User: The target is a beta-lactamase-inhibitor-like PepSY-like domain-containing protein from a Sphingobacteriales bacterium: MKSISVLITAGMLALSACAVDSRPVASVQRTKAINKEAMTTFANDFKDATAVSWESEKEFSFAYFILGNEQLVAAYNKDGEHISTSRSIEFSELPLAVSLNLKKRFPNAMRIGSVSEVVFDNYANYYFTIATKKNVFRIKSTADGDMIISERQKILKQQ

The starting design is a 64-residue minibinder: MKKEEKKKTFKISYKNGSAIEFTVNLSDAADILHFKRLIKFLLENIYGDEFSEDDMKKILKELQ

Structure prediction before any mutation:
């Protein structure tokens, strides 16, 4: 069980897994379920990458790696085509237009965690989470500060 | 309906009996990735005593 590292932390499985009766069950296999086309595309896209580990979720494959001094994640679709490359940044690193609009629209919201900067061929979007007294919002913004609430999270009352 | 964007709702219970529901767009790789980062942040930083760690760990396993 290897390339588990980063997300392991995510917790996982135990793992003589691969060696058991050998059914290629995509069930637990992090590495076993990895899309080989994505791995090939990744090797061509990021020749200098180190510390590579893979995860699959649904139809996507994610390569976690280091390039230079950056910890990055590349996402691939089921056909092995590159979708985007992402890193985690702090709210203070948001483009100015995003920061100004966030402050204007949600002046007293608490910022939760960090920001995901997601880069596509020729543009970037920013995903982040904020909380107000009544709501938790997951927000997607362009670099120009065009923000939409991608999902509103529902708080259920106490039982 | 069943074709198009596939969304999934996860529930994380507070220890006081209330809960919060998160909806994730499983058709959007970036949404999945950010949601996983969010859950890891909650689990690692301050909310383990207030939220069910078991719920959060199950979410991360399901999204593997």
């Amino acid at each position: 069980m290897k390339s588990i590292s980063v997300l392991i932390t995510a917790g996982m499985l135990a793992l003589s897994a691969c060696a058991v009766d050998s059914r290629p069950v995509a069930s637990v296999q992090r590495t076993k379920a990895i899309n080989k086309e994505a791995m090939t595309t990744f090797a061509n896209d990021f020749k200098d990458a180190t510390a590579v580990s893979w995860e699959s979720e649904k139809e996507f494959s994610f390569a976690y790696f280091i390039l230079g001094n950056e910890q990055l994640v590349a996402a691939y679709n089921k056909d092995g085509e590159h979708i985007s490359t992402s890193r985690s940044i702090e709210f203070s690193e948001l483009p100015l237009a995003v920061s100004l609009n966030l402050k204007k629209r949600f002046p007293n919201a608490m910022r939760i965690g960090s920001v995901s900067e997601v880069v596509f061929d020729n543009y970037a979007n920013y995903y982040f989470t904020i909380a107000t007294k009544k709501n938790v919002f997951r927000i997607k913004s362009t670099a120009d500060g065009d923000m939409i609430i991608s999902e509103r999270q529902k708080i259920l009352k106490q039982q | 309906m069943k074709k198009e964007e596939k969304k999934k709702t996860f529930k994380i219970s507070y220890k006081n009996g209330s809960a919060i529901e998160f909806t994730v767009n499983l058709s959007d790789a970036a949404d999945i990735l950010h949601f996983k980062r969010l859950i890891k942040f909650l689990l690692e930083n301050i909310y383990g005593d207030e939220f069910s760690e078991d719920d959060m760990k199950k979410i991360l396993k399901e999204l593997q």

Where do they meet?

Advisor: The binder's first helix lies across target strands bearing the aromatics Phe60, Phe62, Tyr64 and Tyr127, along with polar Ser116 and charged Glu55 and Arg138. The binder's second strand runs beside target residues Gln153 to Leu156. All structures and outcomes here are computed predictions rather than measurements. Each trial modifies the best design so far, the incumbent.

User: What does Ala30→Gly do in the binder's first helix?

Advisor: It outperforms the start in silico and becomes the incumbent. Alanine rests against target Val118 and Tyr127, which glycine only grazes. Binder Asp28 now packs against target Tyr127 and forms a salt bridge with Lys140, so removing the methyl may let neighbouring residues settle better.

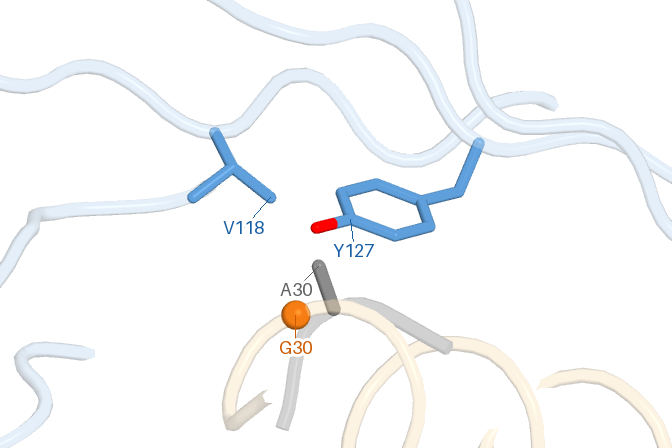
Ala30→Gly beside target Val118 and Tyr127, with the old side chain gray, the new orange and target residues blue. These views use one predicted model apiece and draw its polar contacts as dashes; the text follows the consensus of the predictions, so the two can differ.

User: And Leu33→Val with His34→Phe, further along that helix?

Advisor: The pair is expected to hurt greatly. Valine trades target Tyr64 for Phe62, while phenylalanine keeps histidine's packing but loses its hydrogen bonds to target Ser116 and Thr129. Leaving those hydroxyls unpartnered may be costly, though either edit could be responsible.

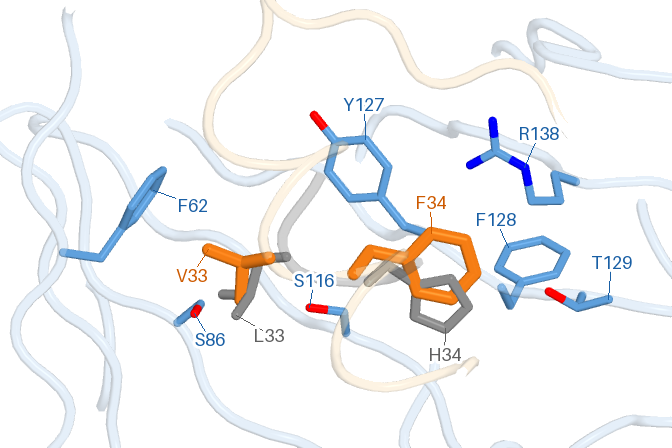
His34→Phe and Leu33→Val with target Phe62, Ser116, Tyr127 and Thr129.

User: What about Ala29→Pro, where the helix begins?

Advisor: It comes out level with the incumbent and is not kept. Both residues lie against target Phe60 and Phe62, and proline is often tolerated in a helix's first turn.

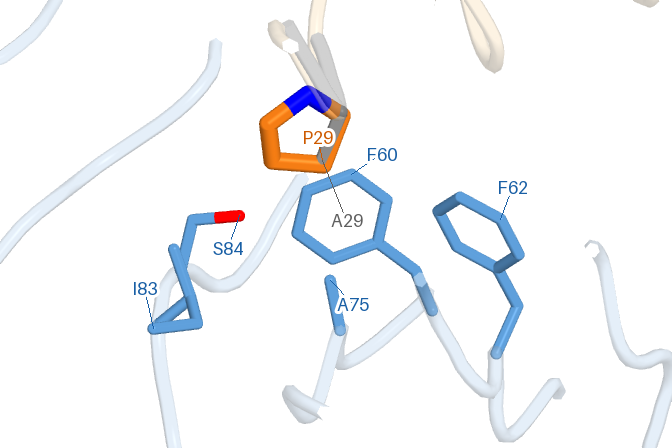
Ala29→Pro beside target Phe60 and Phe62.

User: How do Ser18→Asp in the second strand and Tyr47→Pro in a loop fare?

Advisor: Together they are expected to help, and both carry forward. Serine skims target Leu156 and Gln158, whereas aspartate lies against Lys157, whose positive charge may suit it. Binder position 47 has no lasting target contact either way, although proline might stiffen its loop. Neither edit can take sole credit.

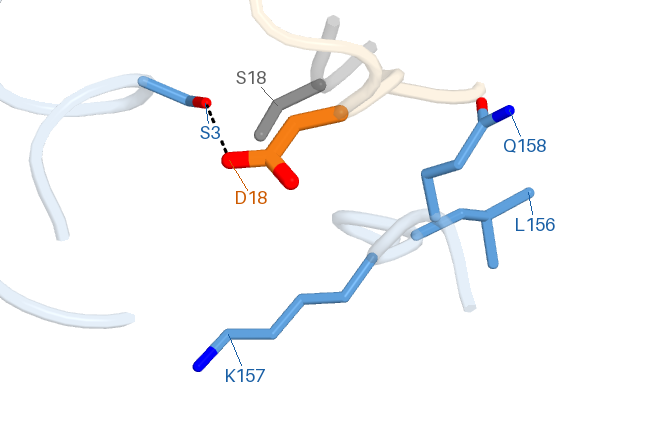
Ser18→Asp near target Leu156, Lys157 and Gln158.

User: What about Tyr14→Phe in the first strand, with Ala29→Pro?

Advisor: The prediction is essentially unchanged, so the incumbent stays. Phenylalanine loses tyrosine's hydrogen bond to the backbone of target Ser3 but adds contact with Val6, perhaps an even trade. Proline keeps alanine's aromatic partners.

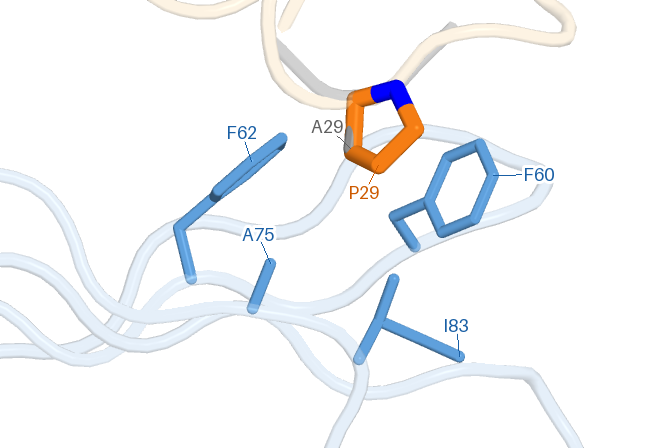
Ala29→Pro with target Phe60, Phe62, Ala75 and Ile83.

User: And the charge reversals Lys8→Glu and Lys40→Glu?

Advisor: They tie with the incumbent in silico and are set aside. In the first strand, binder Glu8 gains a salt bridge to target Lys58, while helix position 40 loses its faint contact with target Glu55 and Tyr64. The binder also shifts, and contacts gained and lost may cancel.

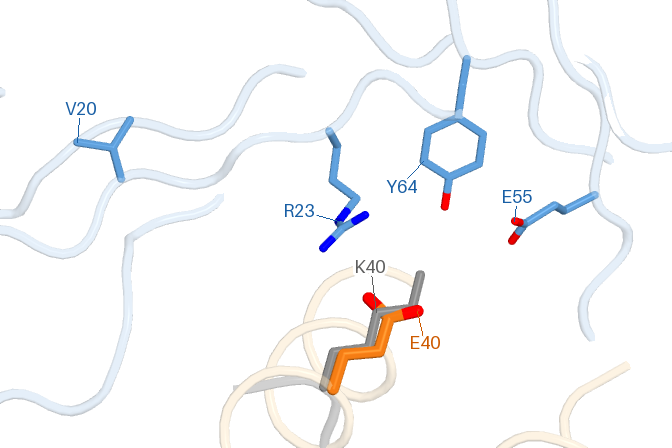
Lys40→Glu near target Glu55 and Tyr64.

User: What happens with Thr23→Ile in the second strand, plus Ala29→Pro?

Advisor: No real change is expected, and neither is adopted. Position 23 keeps its backbone hydrogen bond to target Arg138 but loses the one to Gln153. Proline again meets target Phe60 and Phe62.

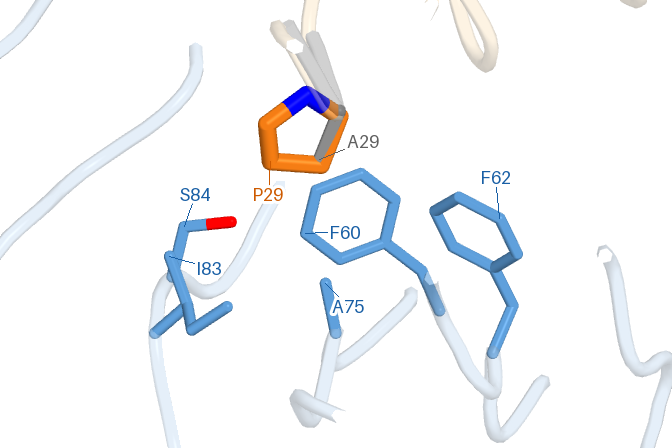
Ala29→Pro among target Phe60, Phe62, Ile83 and Ser84.

User: What does Ala29→Asp do?

Advisor: It underperforms by a wide margin in silico. Aspartate adds contact with target Ala75 and a hydrogen bond to Ser84, but puts a charge against Phe60 and Phe62. Stripping water from a carboxylate there probably costs more than the new bond repays. The binder's second strand also loses hydrogen bonds to target Gln153 and Lys154.

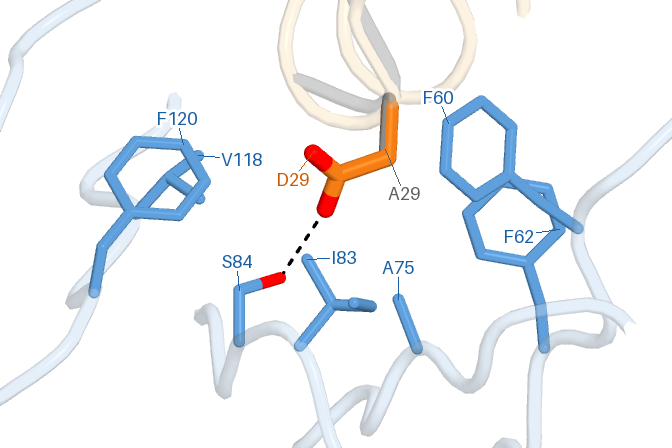
Ala29→Asp with target Phe60, Phe62, Ala75 and Ser84.

User: How about Lys3→Glu with Ala29→Pro?

Advisor: This trial matches the incumbent without replacing it. Binder position 3, in the opening loop, has no stable target contact with either charge, and proline preserves the packing against target Phe60 and Phe62.

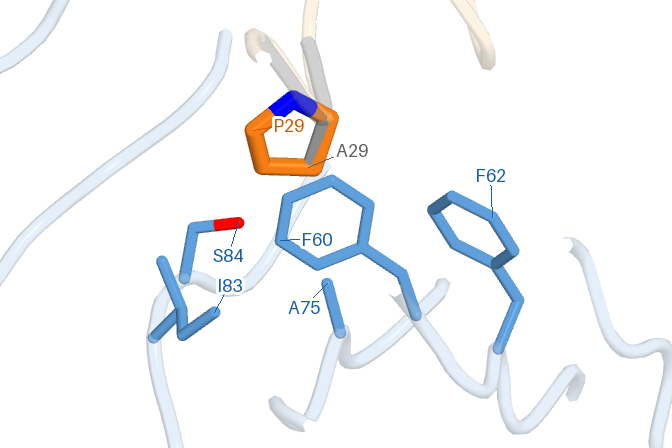
Ala29→Pro next to target Phe60, Phe62 and Ala75.

User: And Phe35→Tyr in the first helix, with Glu50→Phe in a loop?

Advisor: These are expected to hurt severely. Binder Phe35 packs against target Arg138, which tyrosine hardly reaches, and position 50 loses a glancing contact with target Val6. The added hydroxyl may fit poorly, or the loop may resist a hydrophobic residue; the trial cannot separate the two.

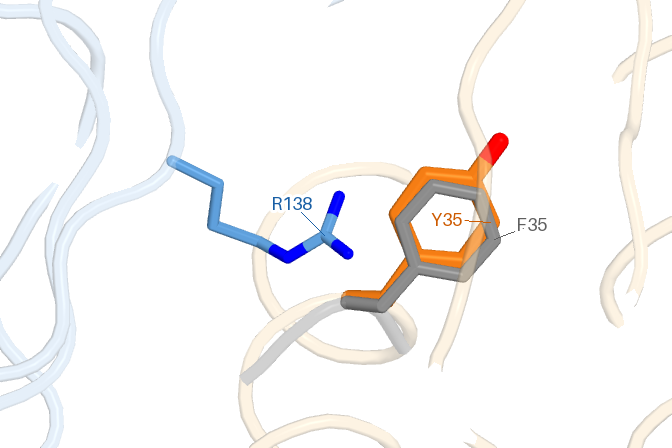
Phe35→Tyr beside target Arg138.

User: What about Glu21→Asp with Leu26→Ile?

Advisor: The pair underperforms in silico. Binder Glu21 pairs backbone to backbone with target Lys154 and leans on Leu156, and aspartate loses both interactions. Its lower preference for strands could explain this, although loop position 26, only lightly in contact before and after, may contribute.

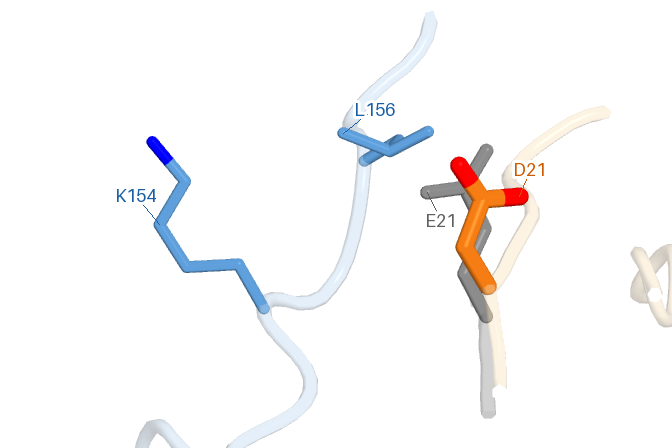
Glu21→Asp near target Lys154 and Leu156.

User: What does Thr23→Ile do alone?

Advisor: It makes no appreciable difference in silico, and the incumbent stands. The hydrogen bond to target Gln153 goes, while the one to Arg138 survives, plausibly because it uses the binder's backbone.

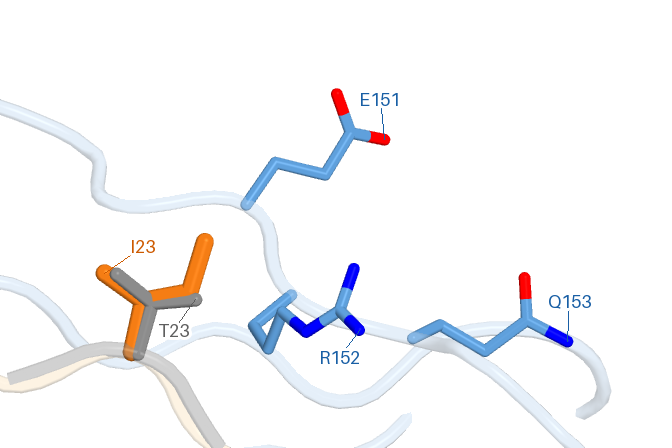
Thr23→Ile beside target Glu151, Arg152 and Gln153.

User: And Thr23→Ile together with the loop edit Phe51→Ile?

Advisor: This combination outperforms the incumbent in silico and replaces it. Position 23 behaves as before. Binder Phe51 touches target Val6 and Leu7, whereas Ile51 has no persistent target contact, and binder Tyr14 now reaches Val6. Since Thr23→Ile alone is neutral, Phe51→Ile seems to make the difference, alone or in combination, though the contacts do not clearly explain why.

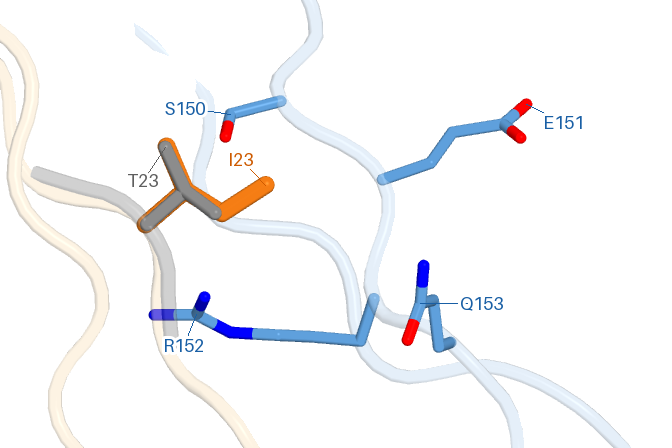
Thr23→Ile with target Ser150, Glu151, Arg152 and Gln153.

User: How do Phe22→Val in the second strand and Asp31→His in the first helix fare?

Advisor: In silico, they underperform heavily. Binder Asp31 forms a salt bridge with target Arg138 and rests on Tyr127; histidine still hydrogen-bonds to the arginine but gives up both of those. Valine picks up target Gln153, while binder Phe35 loses Arg138. The missing charge pair is a likely cause, though the edits are not separated.

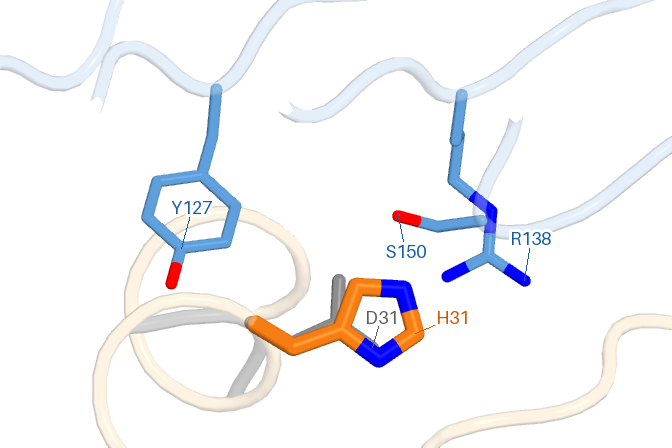
Asp31→His with target Tyr127, Arg138 and Ser150.

User: What about Ala29→Leu with His34→Gln?

Advisor: Together they are expected neither to help nor to hurt, and are not retained. Leucine keeps target Phe60 and Phe62 and extends to Ala75 and Ile83. Glutamine loses the hydrogen bond to target Thr129 but bonds to Ser116 and the backbone of Ser114, so it may fill histidine's polar role.

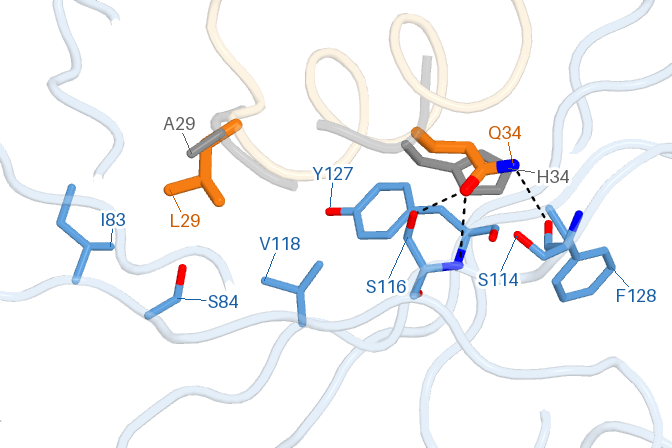
His34→Gln and Ala29→Leu with target Ile83, Ser114, Ser116 and Tyr127.

User: And Tyr14→Met?

Advisor: It performs about as well as the incumbent, which stays. Methionine still lies against target Ser3 and Val6 without tyrosine's hydrogen bond, suggesting that this bond is dispensable.

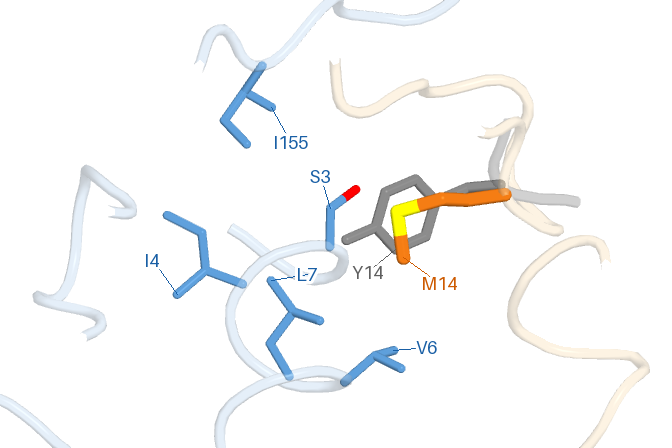
Tyr14→Met near target Ser3 and Val6.

User: What do Asp18→Ala and Ile20→Val do in the second strand?

Advisor: They are expected to hurt. Binder Ile20 sits against target Val136 and Ile155, while the shorter valine meets Gln153 instead. Position 18 makes only slight contact either way, but loses its negative charge near target Lys157. Reduced hydrophobic packing, lost attraction or both may be responsible.

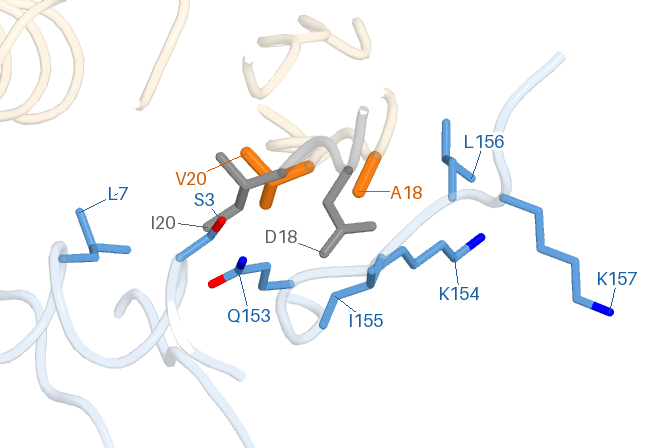
Asp18→Ala and Ile20→Val with target Gln153, Ile155 and Lys157.

User: How about Tyr14→Val with Lys36→Gly?

Advisor: This pair underperforms sharply in silico. Valine loses target Ser3 and Val6, glycine loses lysine's salt bridge to target Glu55 and hydrogen bond to Tyr64, and the binder changes position. Glycine may also loosen the helix, but each edit's share is unknown.

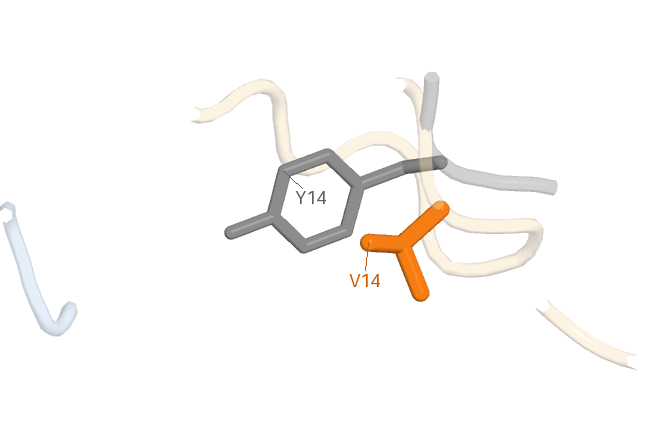
Tyr14→Val with the old binder overlaid on the new pose and no target residue near enough to draw.

User: Which design is best overall?

Advisor: The design carrying Ser18→Asp, Thr23→Ile, Ala30→Gly, Tyr47→Pro and Phe51→Ile far outperforms the start in silico, with a confidently predicted interface: MKKEEKKKTFKISYKNGDAIEFIVNLSDAGDILHFKRLIKFLLENIPGDEISEDDMKKILKELQ

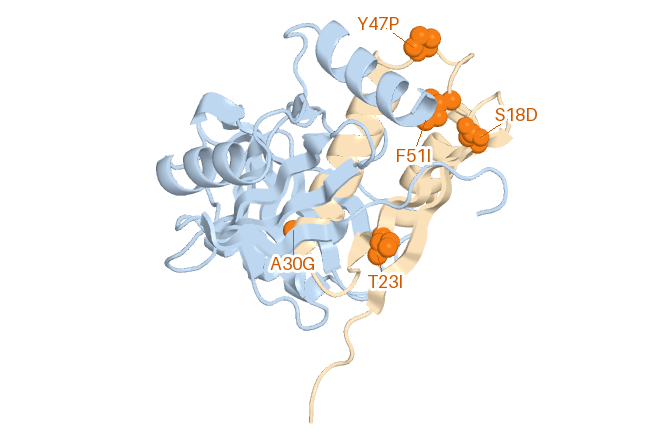
The final complex, with the target pale blue, the binder pale orange and side chains that differ from the start as orange spheres.

User: What does this target want from a binder?

Advisor: The predictions favor a helix that matches the target's aromatic patch with nonpolar side chains. Binder Ala29 and Ile32 cover target Phe60 and Phe62, and binder Leu33 meets target Tyr64 and Val73. Position 29 also accepts proline, and position 30 prefers glycine to alanine. Binder Arg37, Leu38 and Phe41 extend the modelled interface but are never varied.

Paired edits suggest further preferences, less firmly: an acid at 31 and phenylalanine at 35 for target Arg138, a hydrogen-bonding side chain at 34 for target Ser116, and lysine at 36 for target Glu55. In the binder's strands, they point to a large side chain at 14, isoleucine at 20 and glutamate at 21.

The predictions disfavor aspartate at 29 most clearly. They also disfavor combinations that remove the polar partners at 31, 34 or 36, or that shorten the side chains at 20 or 21.